Engineer: The target is a Lachnospiraceae LpdD-like chaperone-like domain-containing protein, possibly just one domain of it: MKTFACNGEWRGRRITASVLVLDQGIRVDLYGGDLPHIGAVSAVSCDKRLETILFPGHREAALSESWAASLNRQTGMPVAVTAGIHYDGVTRADIEEIVKVTEEMRKQVMEKISLL

The starting binder is an antibody Fv: VH: EVQLLESGGGLVQPGGSLRLSCAASGFISPVDIMSWVRQAPGKGLEWVSSIQGYVDKPYYADSVKGRFTISRDNSKNTLYLQMNSLRAEDTAVYYCARLGPIDLGNLTDDPVWGQGTTVTVSS VL: QAVLTQPASLSASPGASASLTCTLRSGINVGDYEIYWYQQKPGSPPQYLLRYKSDSDKQQGSGVPSRFSGSKDASANAGILLISGLQSEDEADYYCMIYHKHKNVFGGGTKLTVL

Predicted complex (target, then binder):
């Protein structure tokens, strides 16, 4: 059982991926910004089905789904990912930048997992 | 500023097919959730389908599941709706819309609507 | 049960105020949602007015007059569109919308008549 964190930053606020690697599974909590929370939960099971629970009023599913699918594809293990990132007063272009930060974080997480 | 333009509407018989297109005059980001919304004559707005380009996962209204297929081609800034097994109740103006991106905060950008394309399914 | 319920019609006098409601069904809490409002005139696509989640999380649409505002009534589980200083051009259909379970869910619409 291994735990680690990967951090990114956008506009002076931290974004964190907390990762737990089990013998037969990976769990990630992805959160940050001005108001860290849980907006979506995605899982990929042994049968490769992707399922998502979207919490009321939220639209972060693309983040949790992308991370769950990518880590499952890399490892062949079941994966569960929570996502909850919020920044005040953002434009559509700002959201693209924030997503790029999370994409770099995912690459770092995938690289660290490959070294275990 | 993004503008959306729908095309492909027309008159079709029940059981027929049509393919709607929505061309964007600006960049459609993978973070955008793109939607089709329809309005039958004299009726309200009804959401039909949505898709996000970041994860290619479509969603459909129960009334169209199994008959309609949404897709997007980010390289062409184009959204599509393939409509099969059309019924009289599918007669409507079909709007393409960008109603918001994935939600990472207090969005300051406006939703964008197209002008609509009319689909008539004759009985 | 409809997710969002709006009254079918509402009448008000020029210069008065109109309060248009958008009620969420039981089991769904208005406090959790951004409520989007659209105006539609005959023969035209919907036009975005504003969104409201809270006083610190709201947005006025580009070019939308400040006499249009959003709020919530938590005890009624409803979003509210307030139109003050009613003008004849405010006669239109008004729709609310929320993003719920991956869907853009619309209310049935309210026809506002200005007499």
């Amino acid at each position: 059982m291994k735990t680690f964190a990967c951090n990114g930053e956008w506009r002076g606020r931290r974004i964190t991926a907390s990762v737990l690697v089990l013998d037969q599974g990976i769990r990630v909590d992805l959160y940050g910004g001005d108001l860290p929370h849980i907006g979506a939960v995605s899982a990929v099971s042994c049968d490769k089905r992707l399922e998502t629970i979207l919490f009321p009023g939220h639209r972060e599913a693309a983040l949790s789904e992308s991370w769950a699918a990518s880590l499952n594809r890399q490892t062949g293990m079941p994966v569960a990912v929570t996502a909850g990132i919020h920044y005040d007063g953002v434009t559509r272009a700002d959201i693209e930048e924030i997503v790029k930060v999370t994409e770099e974080m995912r690459k770092q997480v995938m690289e660290k997992i490959s070294l275990l | 500023e993004v503008q959306l333009l729908e095309s492909g509407g027309g008159l079709v018989q029940p059981g027929g097919s049509l393919r709607l297109s929505c061309a964007a005059s600006g960049f459609i980001s993978p973070v955008d959730i793109m939607s089709w919304v329809r309005q039958a004559p004299g009726k309200g707005l009804e959401w039909v389908s949505s898709i996000q380009g970041y994860v290619d996962k479509p969603y459909y209204a129960d009334s169209v599941k199994g008959r309609f297929t949404i897709s997007r081609d980010n390289s062409k800034n184009t959204l599509y709706l393939q409509m099969n097994s059309l019924r009289a109740e599918d007669t409507a103006v079909y709007y393409c819309a960008r109603l918001g991106p994935i939600d990472l905060g207090n969005l300051t950008d406006d939703p964008v609507w197209g002008q609509g394309t009319t689909v008539t399914v004759s009985s | 049960q409809a997710v969002l319920t709006q009254p079918a019609s509402l009448s008000a006098s020029p210069g008065a105020s109109a309060s248009l409601t958008c009620t969420l069904r039981s089991g769904i809490n208005v406090g959790d949602y951004e409520i989007y409002w659209y105006q539609q005139k005959p023969g035209s696509p919907p036009q975005y007015l504003l969104r409201y989640k809270s006083d610190s999380d709201k947005q006025q649409g580009s070019g939308v007059p400040s006499r249009f505002s959003g709020s919530k009534d938590a005890s009624a589980n409803a979003g509210i569109l307030l139109i003050s200083g009613l003008q004849s051009e405010d006669e239109a259909d008004y729709y609310c919308m929320i993003y719920h379970k991956h869907k853009n869910v619309f209310g049935g619409g309210t026809k506002l008549t200005v007499l």

Where do they meet?

Analyst: All structures and outcomes here are computed rather than measured, so real binding may differ. Numbering runs sequentially along each chain, without an antibody scheme.

Heavy-chain CDR-H3 pairs its backbone with the target's Y87 to V90 stretch. CDR-H1 meets the target helix carrying R92, I95 and E96, while CDR-H2 lies against another, around A62 and E65. The light chain faces the target's P56 to R59 loop.

Engineer: What do heavy-chain P101G and N106S do together?

Analyst: Predicted affinity is about the same, so the start remains the working design. In CDR-H3, glycine gives up the proline's packing on target I95 and backbone hydrogen bond to R59. Serine trades contacts with target H86 and D88 for hydrogen bonds to G89. These effects may offset each other.

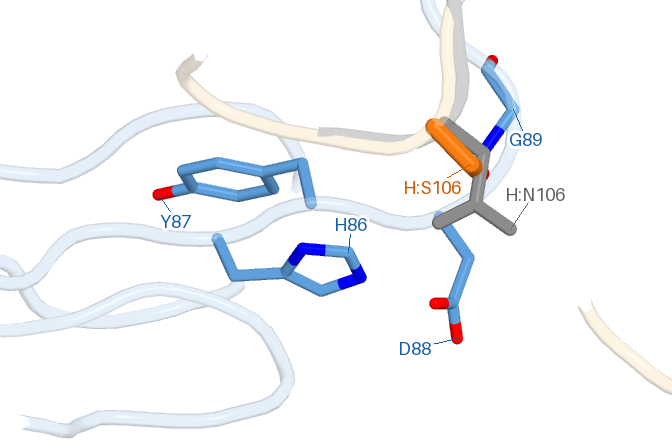
Heavy-chain N106S beside target H86 to G89, with the old side chain gray, the new one orange and target residues blue. Only one of the repeated predictions is pictured each time, with dashes for its possible hydrogen bonds; the discussion ignores those that don't recur across predictions.

Engineer: And heavy-chain Y54S?

Analyst: That is a predicted loss, so tyrosine stays. Its ring reaches from CDR-H2 across two target helices, touching A62, S66, V99 and E103. Serine only grazes S66 and is probably too small to cover that surface.

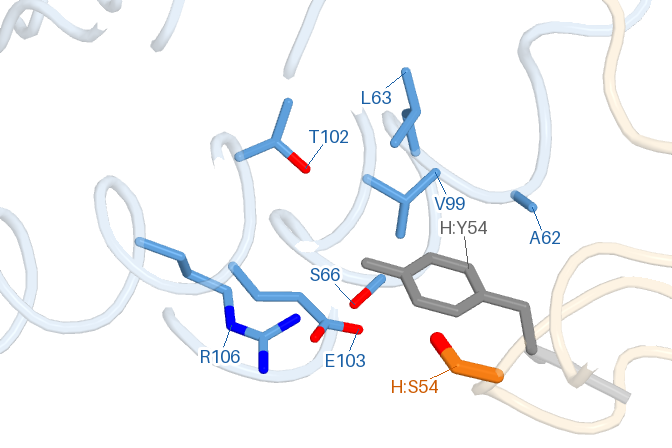
Heavy-chain Y54S with target residues including A62, S66, V99 and E103.

Engineer: How about heavy-chain V31Y with N106T?

Analyst: Predicted affinity is lower, and neither is kept. In CDR-H1, tyrosine gains a hydrogen bond to target E103 but leaves I95. Threonine keeps the backbone pairing, exchanging target H86 and D88 contacts for a bond to G89. Heavy-chain D103 also ends up near the like-charged target E60. Lost packing could contribute, but neither change is isolated.

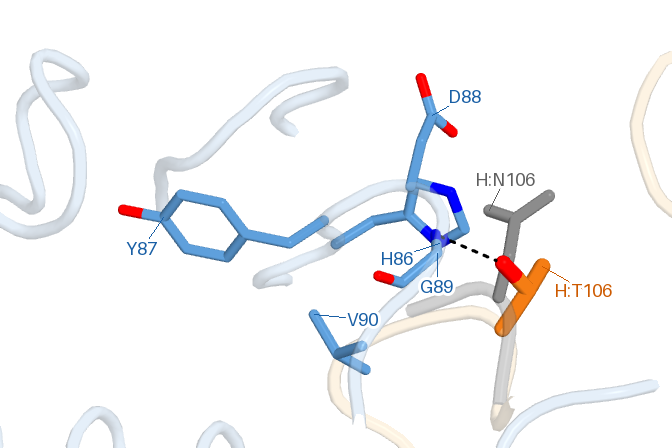
Heavy-chain N106T beside target H86 to V90.

Engineer: What happens with heavy-chain G53L?

Analyst: It gives a predicted gain and becomes the working design. The contacts don't explain why: neither residue at this CDR-H2 position touches the target consistently, and heavy-chain I102 even loses its packing on target L63. Replacing a flexible glycine might steady the loop.

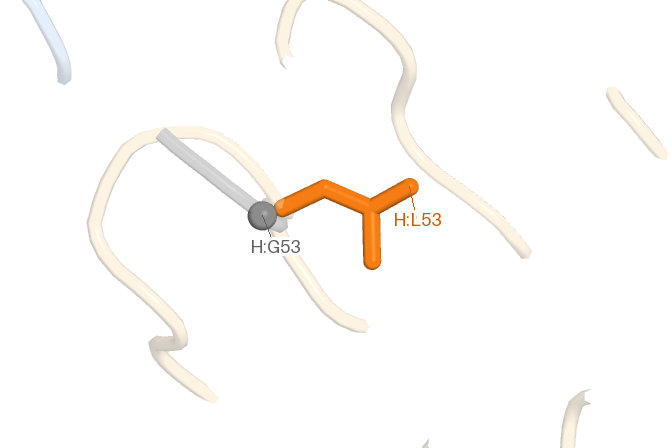
Heavy-chain G53L, with no target residue near enough to show.

Engineer: What about heavy-chain N106S with D109E?

Analyst: Predicted affinity is higher, and both carry forward. In CDR-H3, glutamate keeps the aspartate's contacts with target T91 and R92 and adds a salt bridge to R92, plausibly through its extra reach. Serine leaves target D88 but adds backbone pairing with G89. Since the earlier variant containing N106S is neutral, the salt bridge is an attractive explanation, though other differences prevent assigning credit.

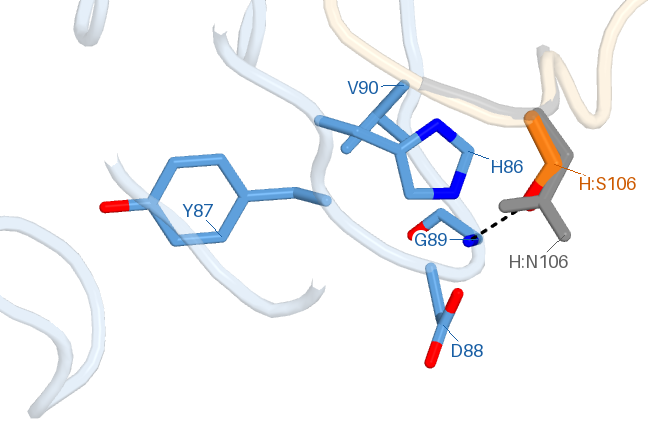
Heavy-chain N106S alongside target H86 to V90.

Engineer: And heavy-chain P30S with I33E?

Analyst: This pair brings a predicted gain and joins the working design. Both sit in CDR-H1. Isoleucine hardly reaches target R59, whereas glutamate forms a salt bridge with it. R59 also gains hydrogen bonds from light-chain N104 and the heavy-chain G100 backbone, while losing the one from heavy-chain P101. Serine merely brushes target E96. Better pairing around the arginine seems the likelier cause, but the changes arrive together.

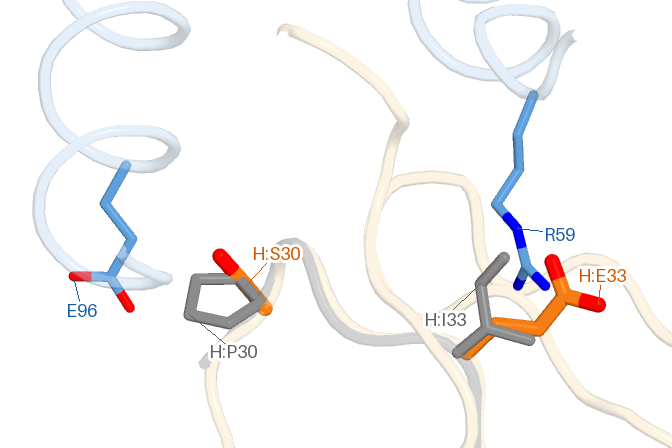
Heavy-chain I33E and P30S with target R59 and E96.

Engineer: How does heavy-chain D103W fare?

Analyst: Predicted affinity is essentially unchanged, so aspartate stays in CDR-H3. Tryptophan removes the charge conflict with target E60 and adds packing on A62, L63 and V99. However, heavy-chain positions 100 and 103 lose their backbone bonds to target R59, and heavy-chain Y54 and P101 lose some packing. The large ring seems to displace about as much as it adds.

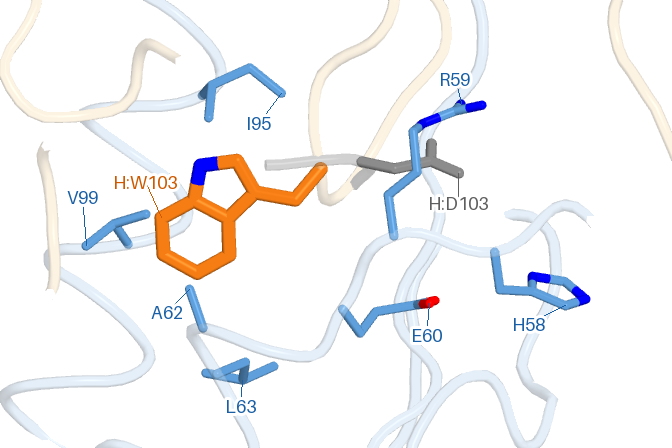
Heavy-chain D103W among target residues including R59, E60, A62, L63 and V99.

Engineer: What do heavy-chain V31P and S106P give?

Analyst: A predicted loss, so both are dropped. Position 31 still rests on target I95 and E96. At 106, proline touches target H86 and keeps the bond to V90, but loses those to Y87 and G89. Proline lacks an amide hydrogen and restricts the backbone, which probably suits this pairing poorly, although V31P may also contribute.

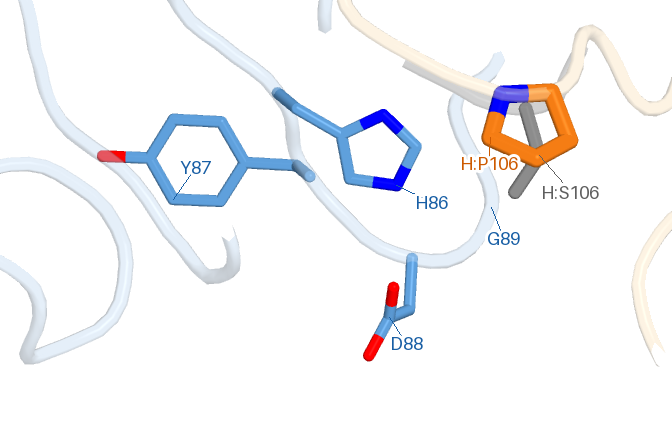
Heavy-chain S106P beside target H86 to G89.

Engineer: And heavy-chain F27H with G100M?

Analyst: Predicted affinity holds level, and the working design stands. In CDR-H1, histidine replaces packing on target E96 with a hydrogen bond. Methionine lies against target R59, which loses its bonds to heavy-chain E33 and G100 and light-chain N104, but picks up light-chain E34 and heavy-chain P101. The arginine apparently accepts alternative partners.

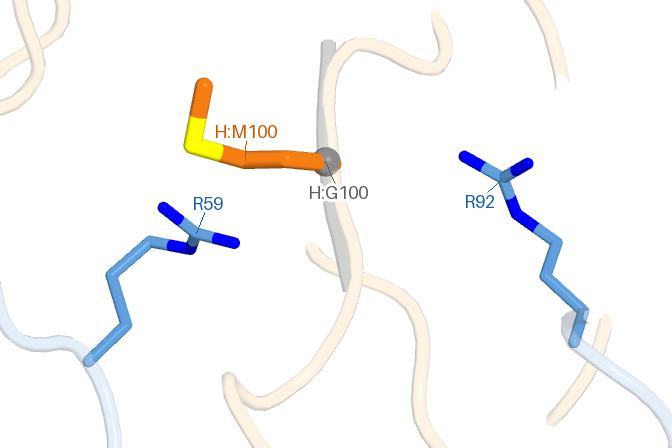
Heavy-chain G100M with target R59 and R92.

Engineer: What about heavy-chain S106N with L107V?

Analyst: The variant has lower predicted affinity and is set aside. Asparagine regains target D88 but loses the bonds to G89. The shorter valine gives up leucine's packing on target T91, making only glancing contacts nearby. Two CDR-H3 backbone bonds to target R59 also disappear, suggesting that the pair unsettles more of the loop.

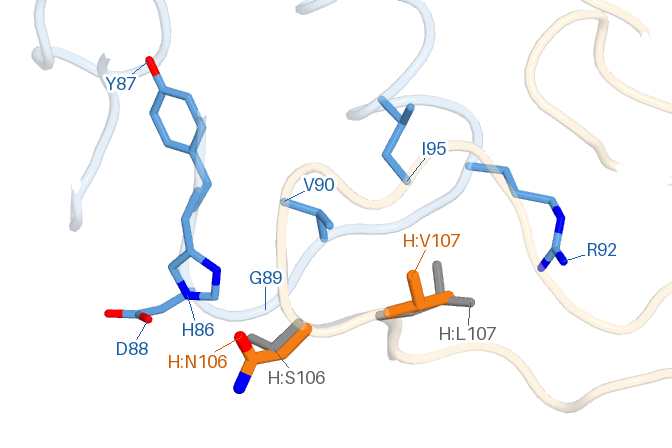
Heavy-chain S106N and L107V with target H86 to V90, R92 and I95.

Engineer: How do heavy-chain V31F and R98Q compare?

Analyst: There is no clear predicted gain or loss, so neither is adopted. Phenylalanine keeps target I95 and reaches A62, L63 and V99, while glutamine removes a positive CDR-H3 charge beside target R92. Against that, heavy-chain E33 loses its salt bridge to target R59, and heavy-chain S29 and Y54 lose some packing. The trades may cancel.

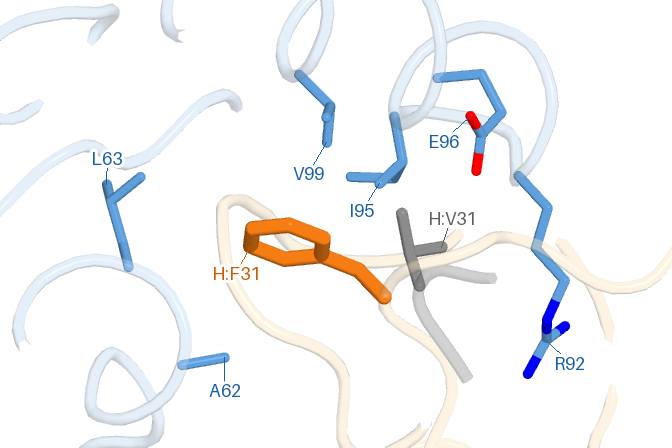
Heavy-chain V31F among target residues including A62, L63, I95 and V99.

Engineer: And heavy-chain F27N alone?

Analyst: Predicted affinity stays about where it is, and phenylalanine is retained. Asparagine loses the contact with target E96 and makes no lasting replacement, suggesting that this packing contributes little. That agrees with the histidine variant.

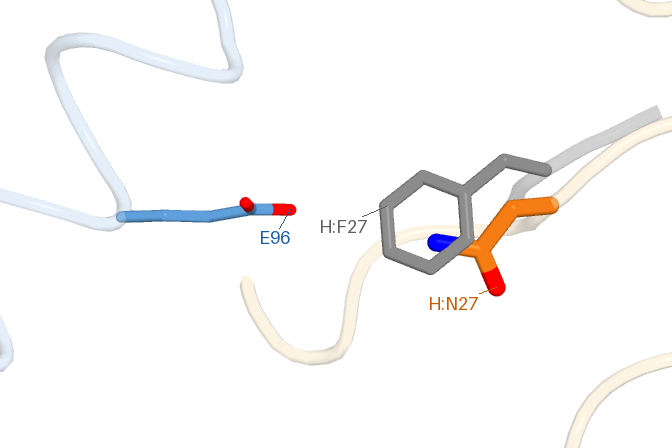
Heavy-chain F27N with target E96.

Engineer: What happens with heavy-chain D32S and light-chain Y33L?

Analyst: Predicted affinity is far lower, and the pair is discarded. Serine in CDR-H1 loses the salt bridge and packing with target R92. Leucine in CDR-L1 keeps target P56 but no longer covers G57. Two CDR-H3 backbone bonds to target R59 go too. Weakening both arginine sites at once may explain the size of the loss, but each change's share is unknown.

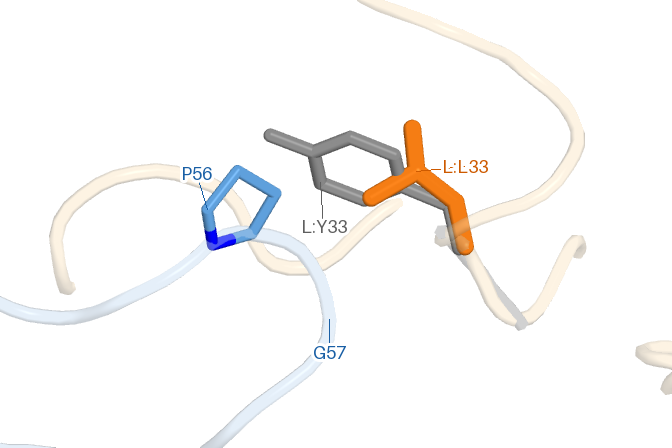
Light-chain Y33L beside target P56 and G57.

Engineer: What about heavy-chain K57R with E109I?

Analyst: The result is a predicted loss, leaving the working design as it is. In CDR-H2, arginine preserves the salt bridge to target E65 and adds packing. Isoleucine loses all of glutamate's contacts with target T91 and R92, making it the likelier cause, though it is not isolated.

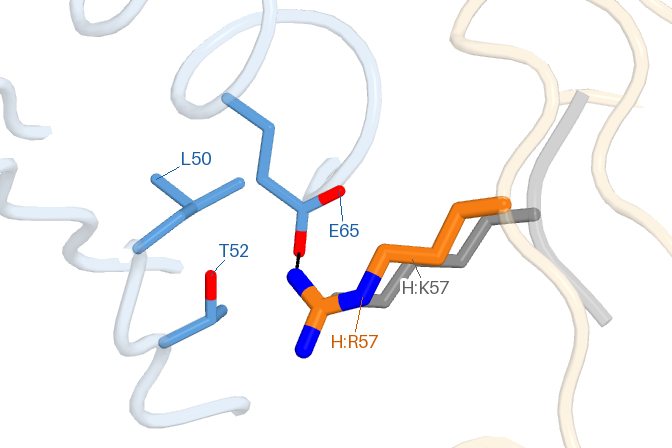
Heavy-chain K57R with target L50, T52 and E65.

Engineer: Which design comes out best overall?

Analyst: The one carrying heavy-chain P30S, I33E, G53L, N106S and D109E. Its predicted affinity is far higher than the start's, and its interface is modelled with confidence.

Its sequence is: VH: EVQLLESGGGLVQPGGSLRLSCAASGFISSVDEMSWVRQAPGKGLEWVSSIQLYVDKPYYADSVKGRFTISRDNSKNTLYLQMNSLRAEDTAVYYCARLGPIDLGSLTEDPVWGQGTTVTVSS VL: QAVLTQPASLSASPGASASLTCTLRSGINVGDYEIYWYQQKPGSPPQYLLRYKSDSDKQQGSGVPSRFSGSKDASANAGILLISGLQSEDEADYYCMIYHKHKNVFGGGTKLTVL

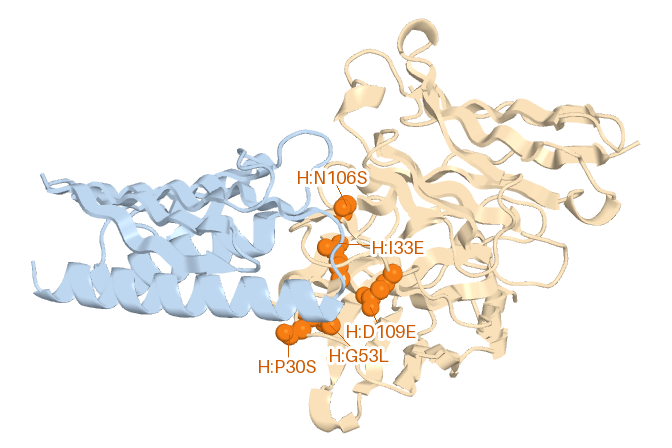
The final complex, with the target pale blue, the binder pale orange and side chains that differ from the start as orange spheres.

Engineer: So what does this target want from a binder?

Analyst: The predictions favor acidic partners for two target arginines: heavy-chain E33 for R59, and heavy-chain D32 and E109 for R92. They also favor CDR-H3 backbone pairing with target Y87 to V90, with serine at heavy-chain 106 and leucines at 104 and 107 packing on either side. In heavy-chain CDR-H2, they prefer tyrosine at 54, spanning two target helices, and leucine over glycine at 53, despite its lack of steady contact. Light-chain Y33 covers target P56 and G57, while heavy-chain 27 appears tolerant.

They argue against shrinking heavy-chain Y54 to serine and, less directly because the changes are paired, against proline at heavy-chain 106 or removing the acids around target R92. Extra aromatic bulk at heavy-chain 31 or 103 brings no predicted gain in these variants, where new contacts come at the expense of existing ones.